# Substitutions in a nanobody designed against CutA

The target is the divalent-cation tolerance protein CutA from a Planctomycetota bacterium.

Target sequence: MEKVMLCISTSPPDLAGQLARQLVEEALAACVNVLPGARSVYRWKGEIEEEAESLLLLKTAENRVDALESRLRQLHPHDCPEFIVLTVDGGSEEYLTWVLENSRSREEPRG

Starting nanobody, numbered sequentially rather than by an antibody scheme: DVQLVESGGGLVQPGGSLRLSCAASESIDKNYPIAWYRQGPGEQRELVAVIGDDGVTFYADSVKGRFTISRDNAKNMVYLLMSNLRPEDTAVYYCNRNKNGPWGQGTQVTVSS

Predicted starting complex, target first:
């Protein structure tokens, strides 16, 4: 049985909804939760930087993760967007099945 | 490294239009989403629009419906067509791939009421 993966990324707040919509429309993720109000804090060239972002929780099938990451790099305005992957070890069978069905490649055979 | 140079700014009346250009020093036809940013007086730099390498576009809410980002990969150009300009669109506009720099000189857009 295919596994569901939880992927985590971030986005500038104004683009998060559009990016989420695009990835769902392309069936690279079945669902993207957009959580506003994140503050990213990191070191850059010796200085601590802070910026506002939205957090993206992306639910997809394991076999779609590489395509999802690749597509994020093609659309995301940052050079190295955050992308980390967690395995979903369990959950609602109905929901997880729905995720698998709604993250299939458009090129998959029908049938 | 790809260098990006902005041009096309100027002084315009409210409601007017301008087209900004972003010229790349090397090919940008693959794996290069390009974005326009702007920075108004005393403000942080903010994202305006993004165009992916295949032409998919995203816009900040403040400019959606008024601005159009486009690219011509054969000419190594990205454009920002700005319509129905407002005084709050006054800013230095930058095109960039990497939000942490390096940034070009930018191009000034001034919308004078």

All structures and effects on binding described here are computed predictions, and none has been measured at the bench.

## Pro33Asn

Pro33Asn, in the binder's CDR1 loop, scores below the starting design. Proline rests against target Gln74, whereas asparagine makes a hydrogen bond to the backbone of target His76. Binder Glu46 also ends up near the similarly charged target Asp14. The new bond may not repay the loss of proline's rigid ring. The starting design remains the template, the best design so far and the one from which each mutant is made.

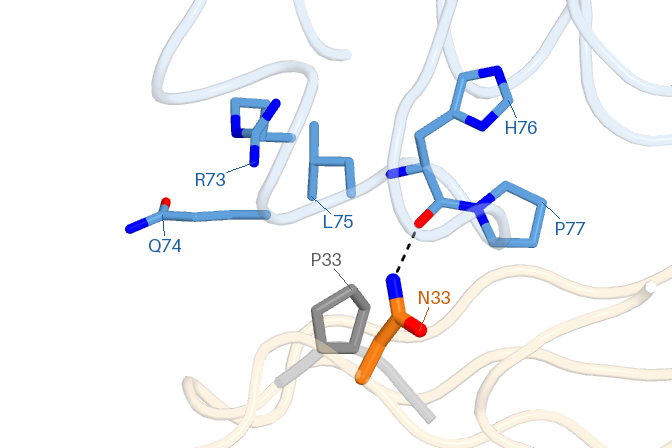
Pro33Asn is shown beside target Gln74 and His76, with the old side chain in gray, the new one in orange and target residues in blue. Here and below, any dashes link polar atoms that lie close in one sampled model; a bond that most other predictions lack is treated as absent in the text.

## Asp53Asn

Asp53Asn, in CDR2, is predicted to be tolerated, scoring about level with the template. The substitution removes a negative charge while keeping nearly the same shape, and both side chains only graze target Gln74. The charge therefore seems to matter little here. The template keeps its aspartate.

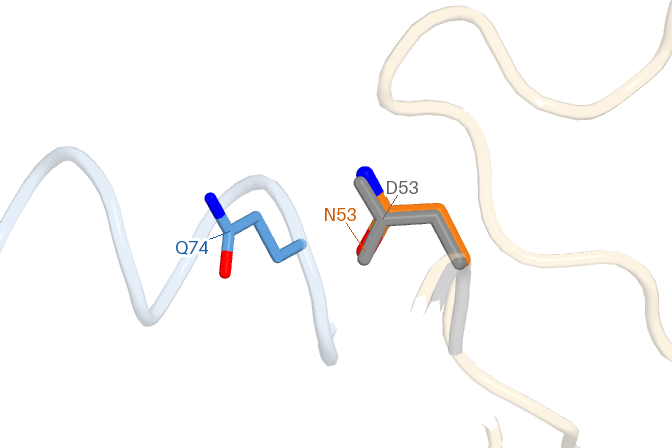
Asp53Asn is shown next to target Gln74.

## Asp53Glu

With Asp53Glu, predicted binding is essentially unchanged. Glutamate keeps the charge and is longer by one carbon. Where aspartate hardly reaches target Gln74, glutamate lies against it, and their backbones share a hydrogen bond. Added contact does not always improve a design, and this substitution is not carried forward.

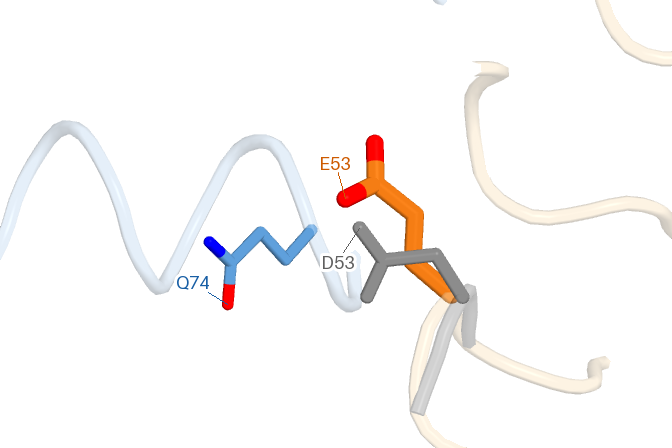
Asp53Glu is shown next to target Gln74.

## Phe58Pro

Phe58Pro, in CDR2, brings a large predicted loss. In the template, the phenyl ring sits among target Leu15, Gln18, Leu19, Gln22 and Leu75, a helical surface whose leucines suit a nonpolar partner. The mutant cannot be placed on the target with confidence. Proline probably covers too little of this patch, and its constrained backbone may also distort the binder's strand. Phe58 stays.

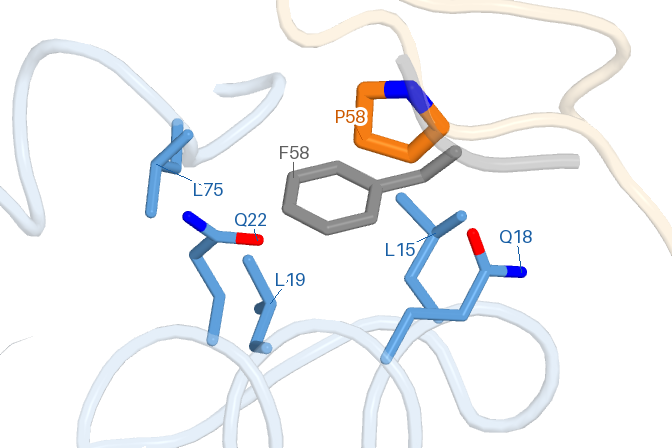
Phe58Pro is shown among target Leu15, Gln18, Leu19, Gln22 and Leu75.

## Lys99Glu

Predicted binding is weaker with Lys99Glu, in CDR3. Lysine forms a salt bridge with target Glu51, hydrogen-bonds to target Tyr42 and lies along target His78. Glutamate keeps the His78 contact but loses both polar interactions and puts a negative charge near Glu51. Those lost interactions plausibly account for the drop, and the template retains lysine.

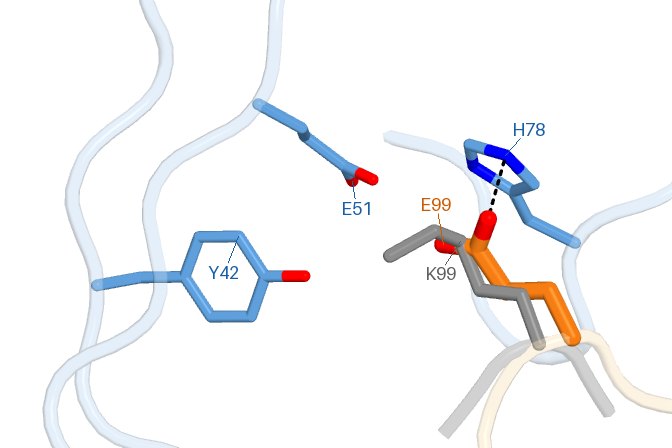
Lys99Glu is shown with target Tyr42, Glu51 and His78.

## Val50Tyr and Tyr59Leu

The CDR2 pair Val50Tyr and Tyr59Leu scores far below the template. Beforehand, Val50 touches target Pro77, and the backbone of Tyr59 hydrogen-bonds to target Gln18. Afterwards, no reliable binding arrangement emerges. Leucine could in principle keep a backbone bond, so the bulky tyrosine at position 50 is the likelier problem, but this mutant cannot separate the two. Neither is kept.

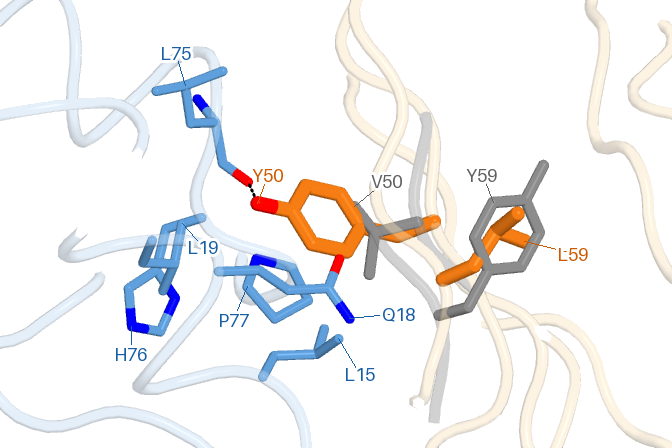
Val50Tyr and Tyr59Leu are shown near target Leu15, Gln18, Leu75 and Pro77.

## Gly52Arg and Phe58Trp

Together, Gly52Arg and Phe58Trp in CDR2 are predicted to be severely damaging. Gly52 only skims target Gln74, while Phe58 covers the target's leucine patch. With both enlarged, the binder's position on the target becomes uncertain. Crowding at either site is a reasonable guess, and the template is unchanged.

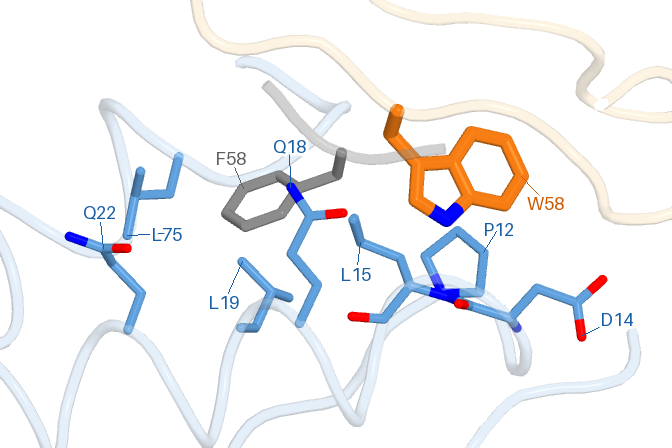
Phe58Trp is shown among target Leu15, Gln18, Leu19, Gln22 and Leu75.

## Pro33Gln and Tyr59Thr

Combining Pro33Gln in CDR1 with Tyr59Thr in CDR2 gives a predicted loss. Gln33 preserves proline's contact with target Gln74 and adds a hydrogen bond to the backbone of target His76. Thr59 still bonds through its backbone to target Gln18. These contacts do not explain the loss, although it echoes the result for Pro33Asn. Both substitutions are dropped.

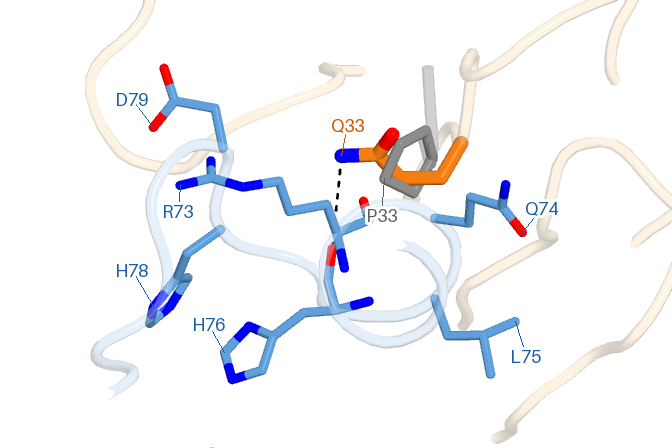
Pro33Gln is shown beside target Gln74, Leu75 and His76.

## Asp29Ala

Asp29Ala, in CDR1, scores above the template. Neither aspartate nor alanine holds a steady contact with the target, so no direct interaction explains the predicted gain. Elsewhere, binder Asp53 acquires a backbone-to-backbone hydrogen bond with target Gln74. Removing the charged side chain may let the loops settle differently, though the same bond brings no benefit in Asp53Glu. This mutant becomes the template.

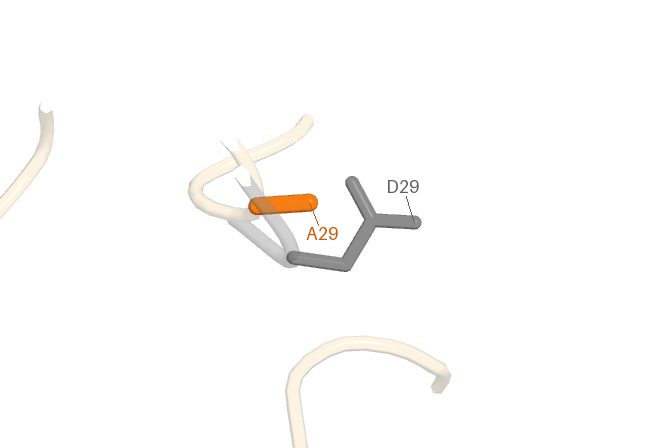
Asp29Ala is shown with no target residue close enough to be drawn.

## Asn31Gln and Phe58Val

Asn31Gln in CDR1, paired with Phe58Val, scores far below the new template. Asn31 only brushes target Arg73 and Gln74, whereas Phe58 lies across the leucine patch. The mutant has no dependable placement from which to read contacts. A short, branched valine may leave the patch poorly covered, but a contribution from Gln31 cannot be excluded. The pair is not retained.

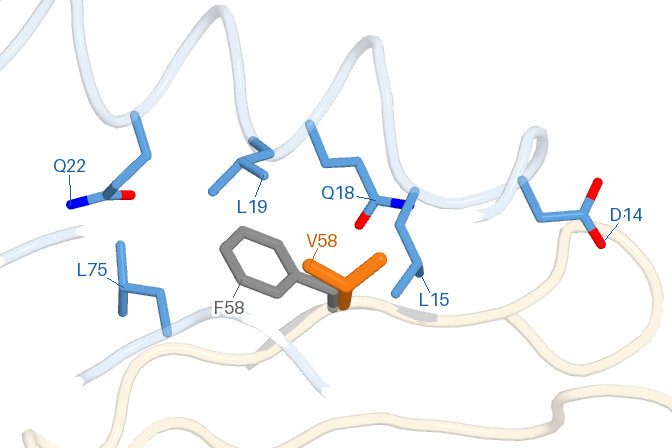
Phe58Val is laid onto the earlier design's pose, near target Leu15, Gln18, Leu19, Gln22 and Leu75.

## Pro33Arg and Phe58Tyr

Predicted binding is much weaker with Pro33Arg and Phe58Tyr. In the current template, Pro33 nestles against target Gln74, Leu75 and His76, and Phe58 meets the leucine patch. How the mutant would sit is unresolved. Arginine replaces a compact ring with a long charged chain, and tyrosine brings a hydroxyl toward a largely nonpolar surface. Either could be responsible, and neither is adopted.

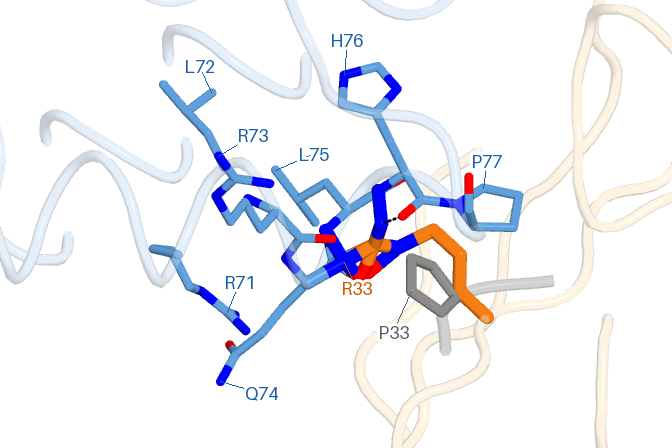
Pro33Arg is shown along the target stretch from Arg71 to Pro77.

## Val50Tyr

Val50Tyr alone produces a large predicted loss. Valine's contact with target Pro77 gives way to a complex that cannot be modelled confidently. Tyrosine is thus enough to do the damage without Tyr59Leu, at least on this template. The likely reason is that an aromatic ring needs more room than this site offers. Val50 stays.

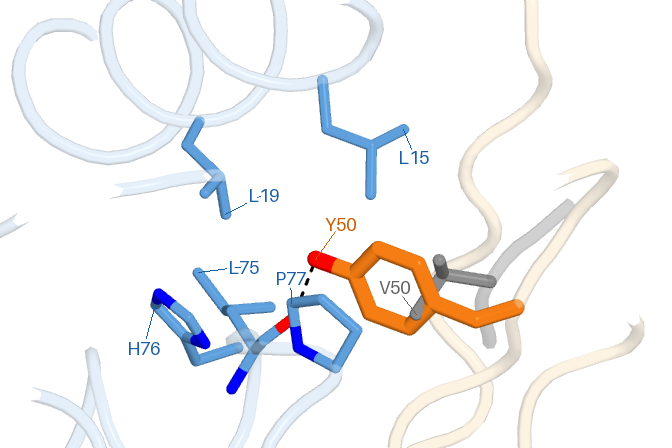
Val50Tyr is shown with target Leu15, Leu19, Leu75, His76 and Pro77.

## Pro33Leu and Asp54Gln

Pro33Leu with the CDR2 substitution Asp54Gln is predicted to be highly damaging. The pair removes both the proline lying against target Gln74, Leu75 and His76 and the negative charge that forms a salt bridge with target Arg71. The prediction gives no trustworthy orientation for the mutant. Both changes could be costly, but their shares are unknown. The template stands.

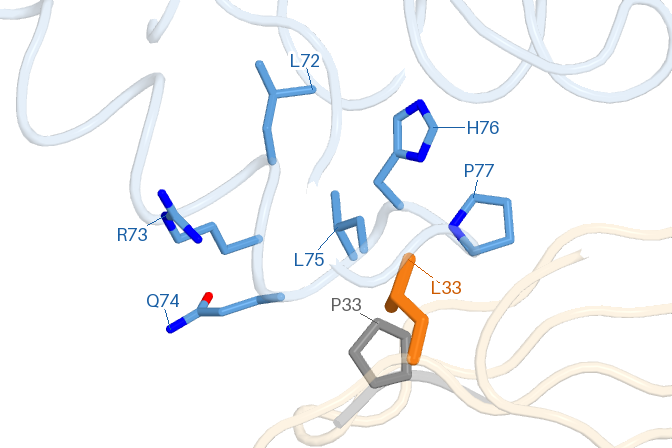
Pro33Leu is laid onto the earlier design's pose, beside target Gln74, Leu75 and His76.

## Val50Ile

Val50Ile scores far below the template. Isoleucine still touches target Pro77 and now reaches target Leu15. However, binder Pro33 loses contact with target His76, and binder Asp53 loses both its packing and its backbone bond with target Gln74. One extra carbon may be enough to shift the neighbouring loops. Taken with the tyrosine result, this suggests a tight size limit, and valine is kept.

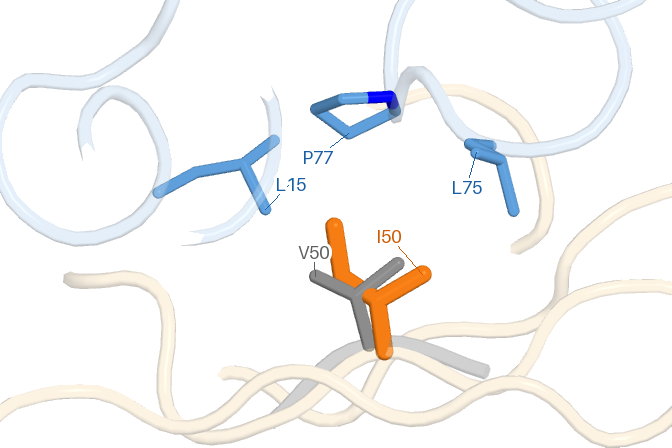
Val50Ile is shown with target Leu15, Leu75 and Pro77.

## Pro33Lys and Arg97Tyr

Pro33Lys and the CDR3 substitution Arg97Tyr together give a large predicted loss. In the template, Arg97 hydrogen-bonds to the backbone of target His78 and rests on target Asp79, just along the chain from where binder Pro33 sits. The mutant finds no convincing position on the target. Tyrosine may be a poor stand-in for arginine beside an acidic residue, but losing the proline could also explain the result. Neither substitution goes forward.

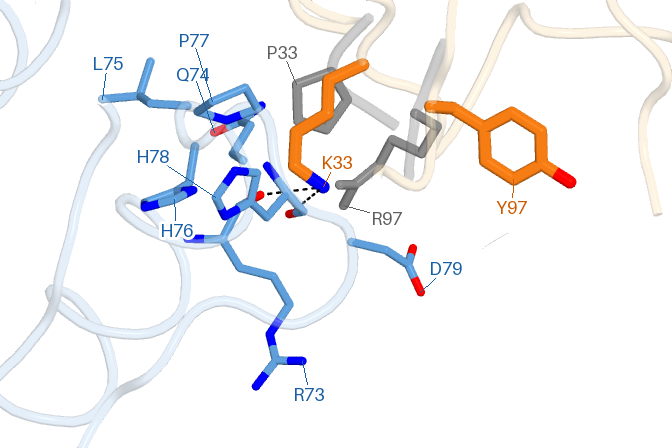
Pro33Lys and Arg97Tyr are shown along the target stretch from Arg73 to Asp79.

## Lys99Met

With Lys99Met, predicted binding is much weaker. Methionine touches target Pro12 and His78 but makes neither lysine's salt bridge to target Glu51 nor its hydrogen bond to target Tyr42. Binder Val50 also parts from target Pro77, and binder Asp53 loses its backbone bond to target Gln74. Since both an acidic and a neutral replacement score lower, lysine's charged tip is probably what matters. Lys99 remains.

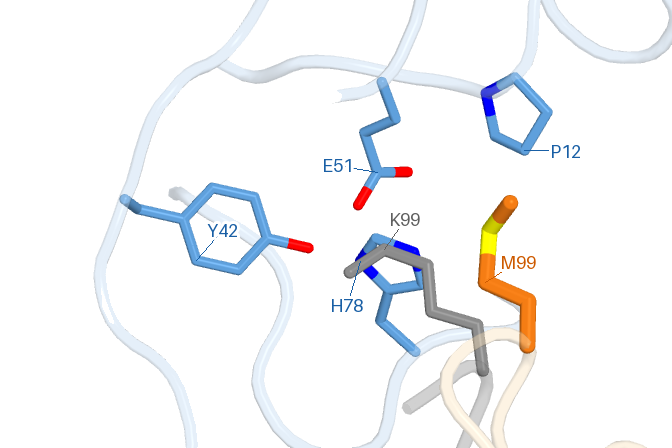
Lys99Met is shown with target Pro12, Tyr42, Glu51 and His78.

## Pro33Thr

Pro33Thr is predicted to be strongly damaging. Threonine keeps the contact with target His76 and hydrogen-bonds to the backbone of target Gln74, but gives up proline's packing against Gln74 and Leu75. Binder Asp53 loses its hold on target Gln74 as well. As with asparagine, a new hydrogen bond seems a poor exchange for proline's shape and stiffness. The template keeps Pro33.

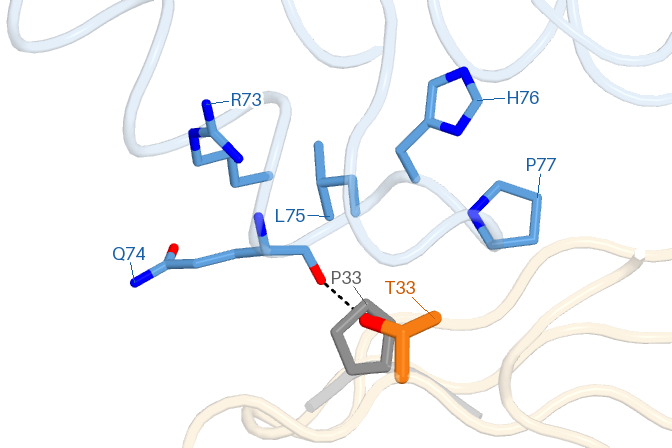
Pro33Thr is shown beside target Gln74, Leu75 and His76.

## Gly52Ser and Phe58Met

Gly52Ser with Phe58Met, both in CDR2, is predicted to be advantageous. Serine settles against target Leu75, which glycine scarcely reaches. Methionine keeps phenylalanine's contacts with target Leu15, Gln18, Leu19 and Leu75, giving up Gln22. In the framework, binder Asp61 gains packing and a backbone hydrogen bond with target Asp14. Meanwhile, binder Pro33 loses touch with target Leu75 and His76, and the backbone bond between binder Asp53 and target Gln74 disappears, so that bond is evidently dispensable.

A flexible nonpolar chain at position 58 and a small addition at position 52 may let the binder seat itself a little differently. Neither is tested alone, so the credit belongs to the pair, and both are carried forward.

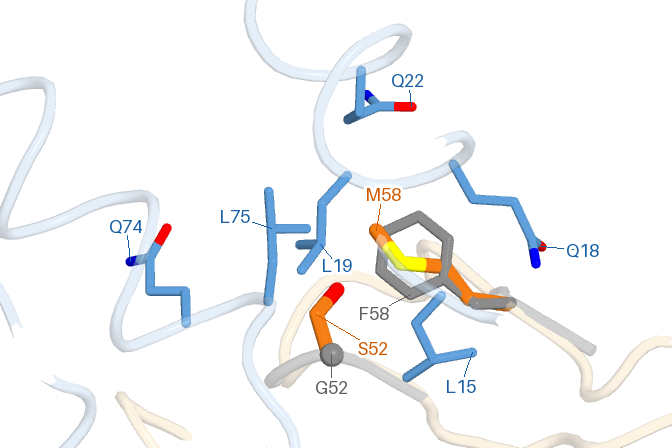
Phe58Met and Gly52Ser are shown with target Leu15, Gln18, Leu19, Gln22, Gln74 and Leu75.

## The resulting design

The best design overall carries Asp29Ala, Gly52Ser and Phe58Met. It scores far above the starting nanobody, and its interface is predicted with moderate confidence.

Final sequence: DVQLVESGGGLVQPGGSLRLSCAASESIAKNYPIAWYRQGPGEQRELVAVISDDGVTMYADSVKGRFTISRDNAKNMVYLLMSNLRPEDTAVYYCNRNKNGPWGQGTQVTVSS

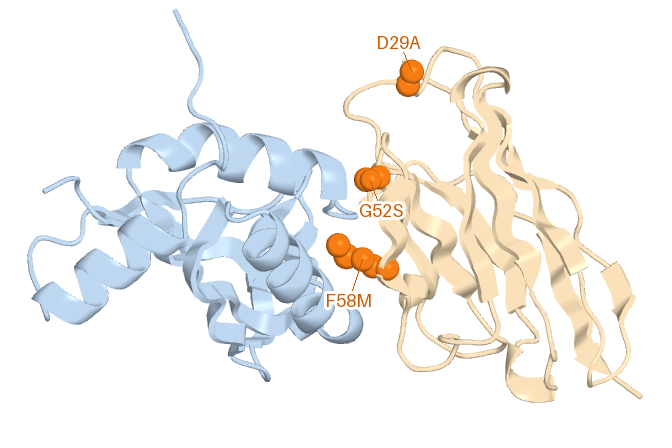
The whole final complex is shown with the target in pale blue, the binder in pale orange and the side chains that differ from the start as orange spheres.

## What the predictions favor against CutA

The predictions favor a sizeable nonpolar side chain at binder position 58, covering target Leu15, Leu19 and Leu75. Phenylalanine serves, and methionine paired with Ser52 does better. Proline scores far lower, as do valine, tyrosine and tryptophan, although those three appear only alongside other substitutions. Nearby, position 50 favors a small valine against target Pro77, and even isoleucine is best avoided. Binder Leu47 and Val56 extend this nonpolar face, but neither is varied.

Among the polar contacts, the clearest preference is for lysine at binder position 99, facing target Glu51 and Tyr42. The modelled interface also pairs binder Asp54 with target Arg71, binder Arg97 with target His78 and Asp79, and binder Asn100 with target Tyr42 and Trp44. These are sensible to preserve, though no mutant isolates their value.

Binder position 33 favors proline, since every mutant replacing it scores lower, even those that add a hydrogen bond. Position 53 tolerates asparagine or glutamate, and position 29 favors alanine over aspartate despite making no steady contact. Overall, the predictions favor keeping the leucine patch covered while avoiding extra bulk at position 50, loss of the positive charge at position 99 and replacement of Pro33.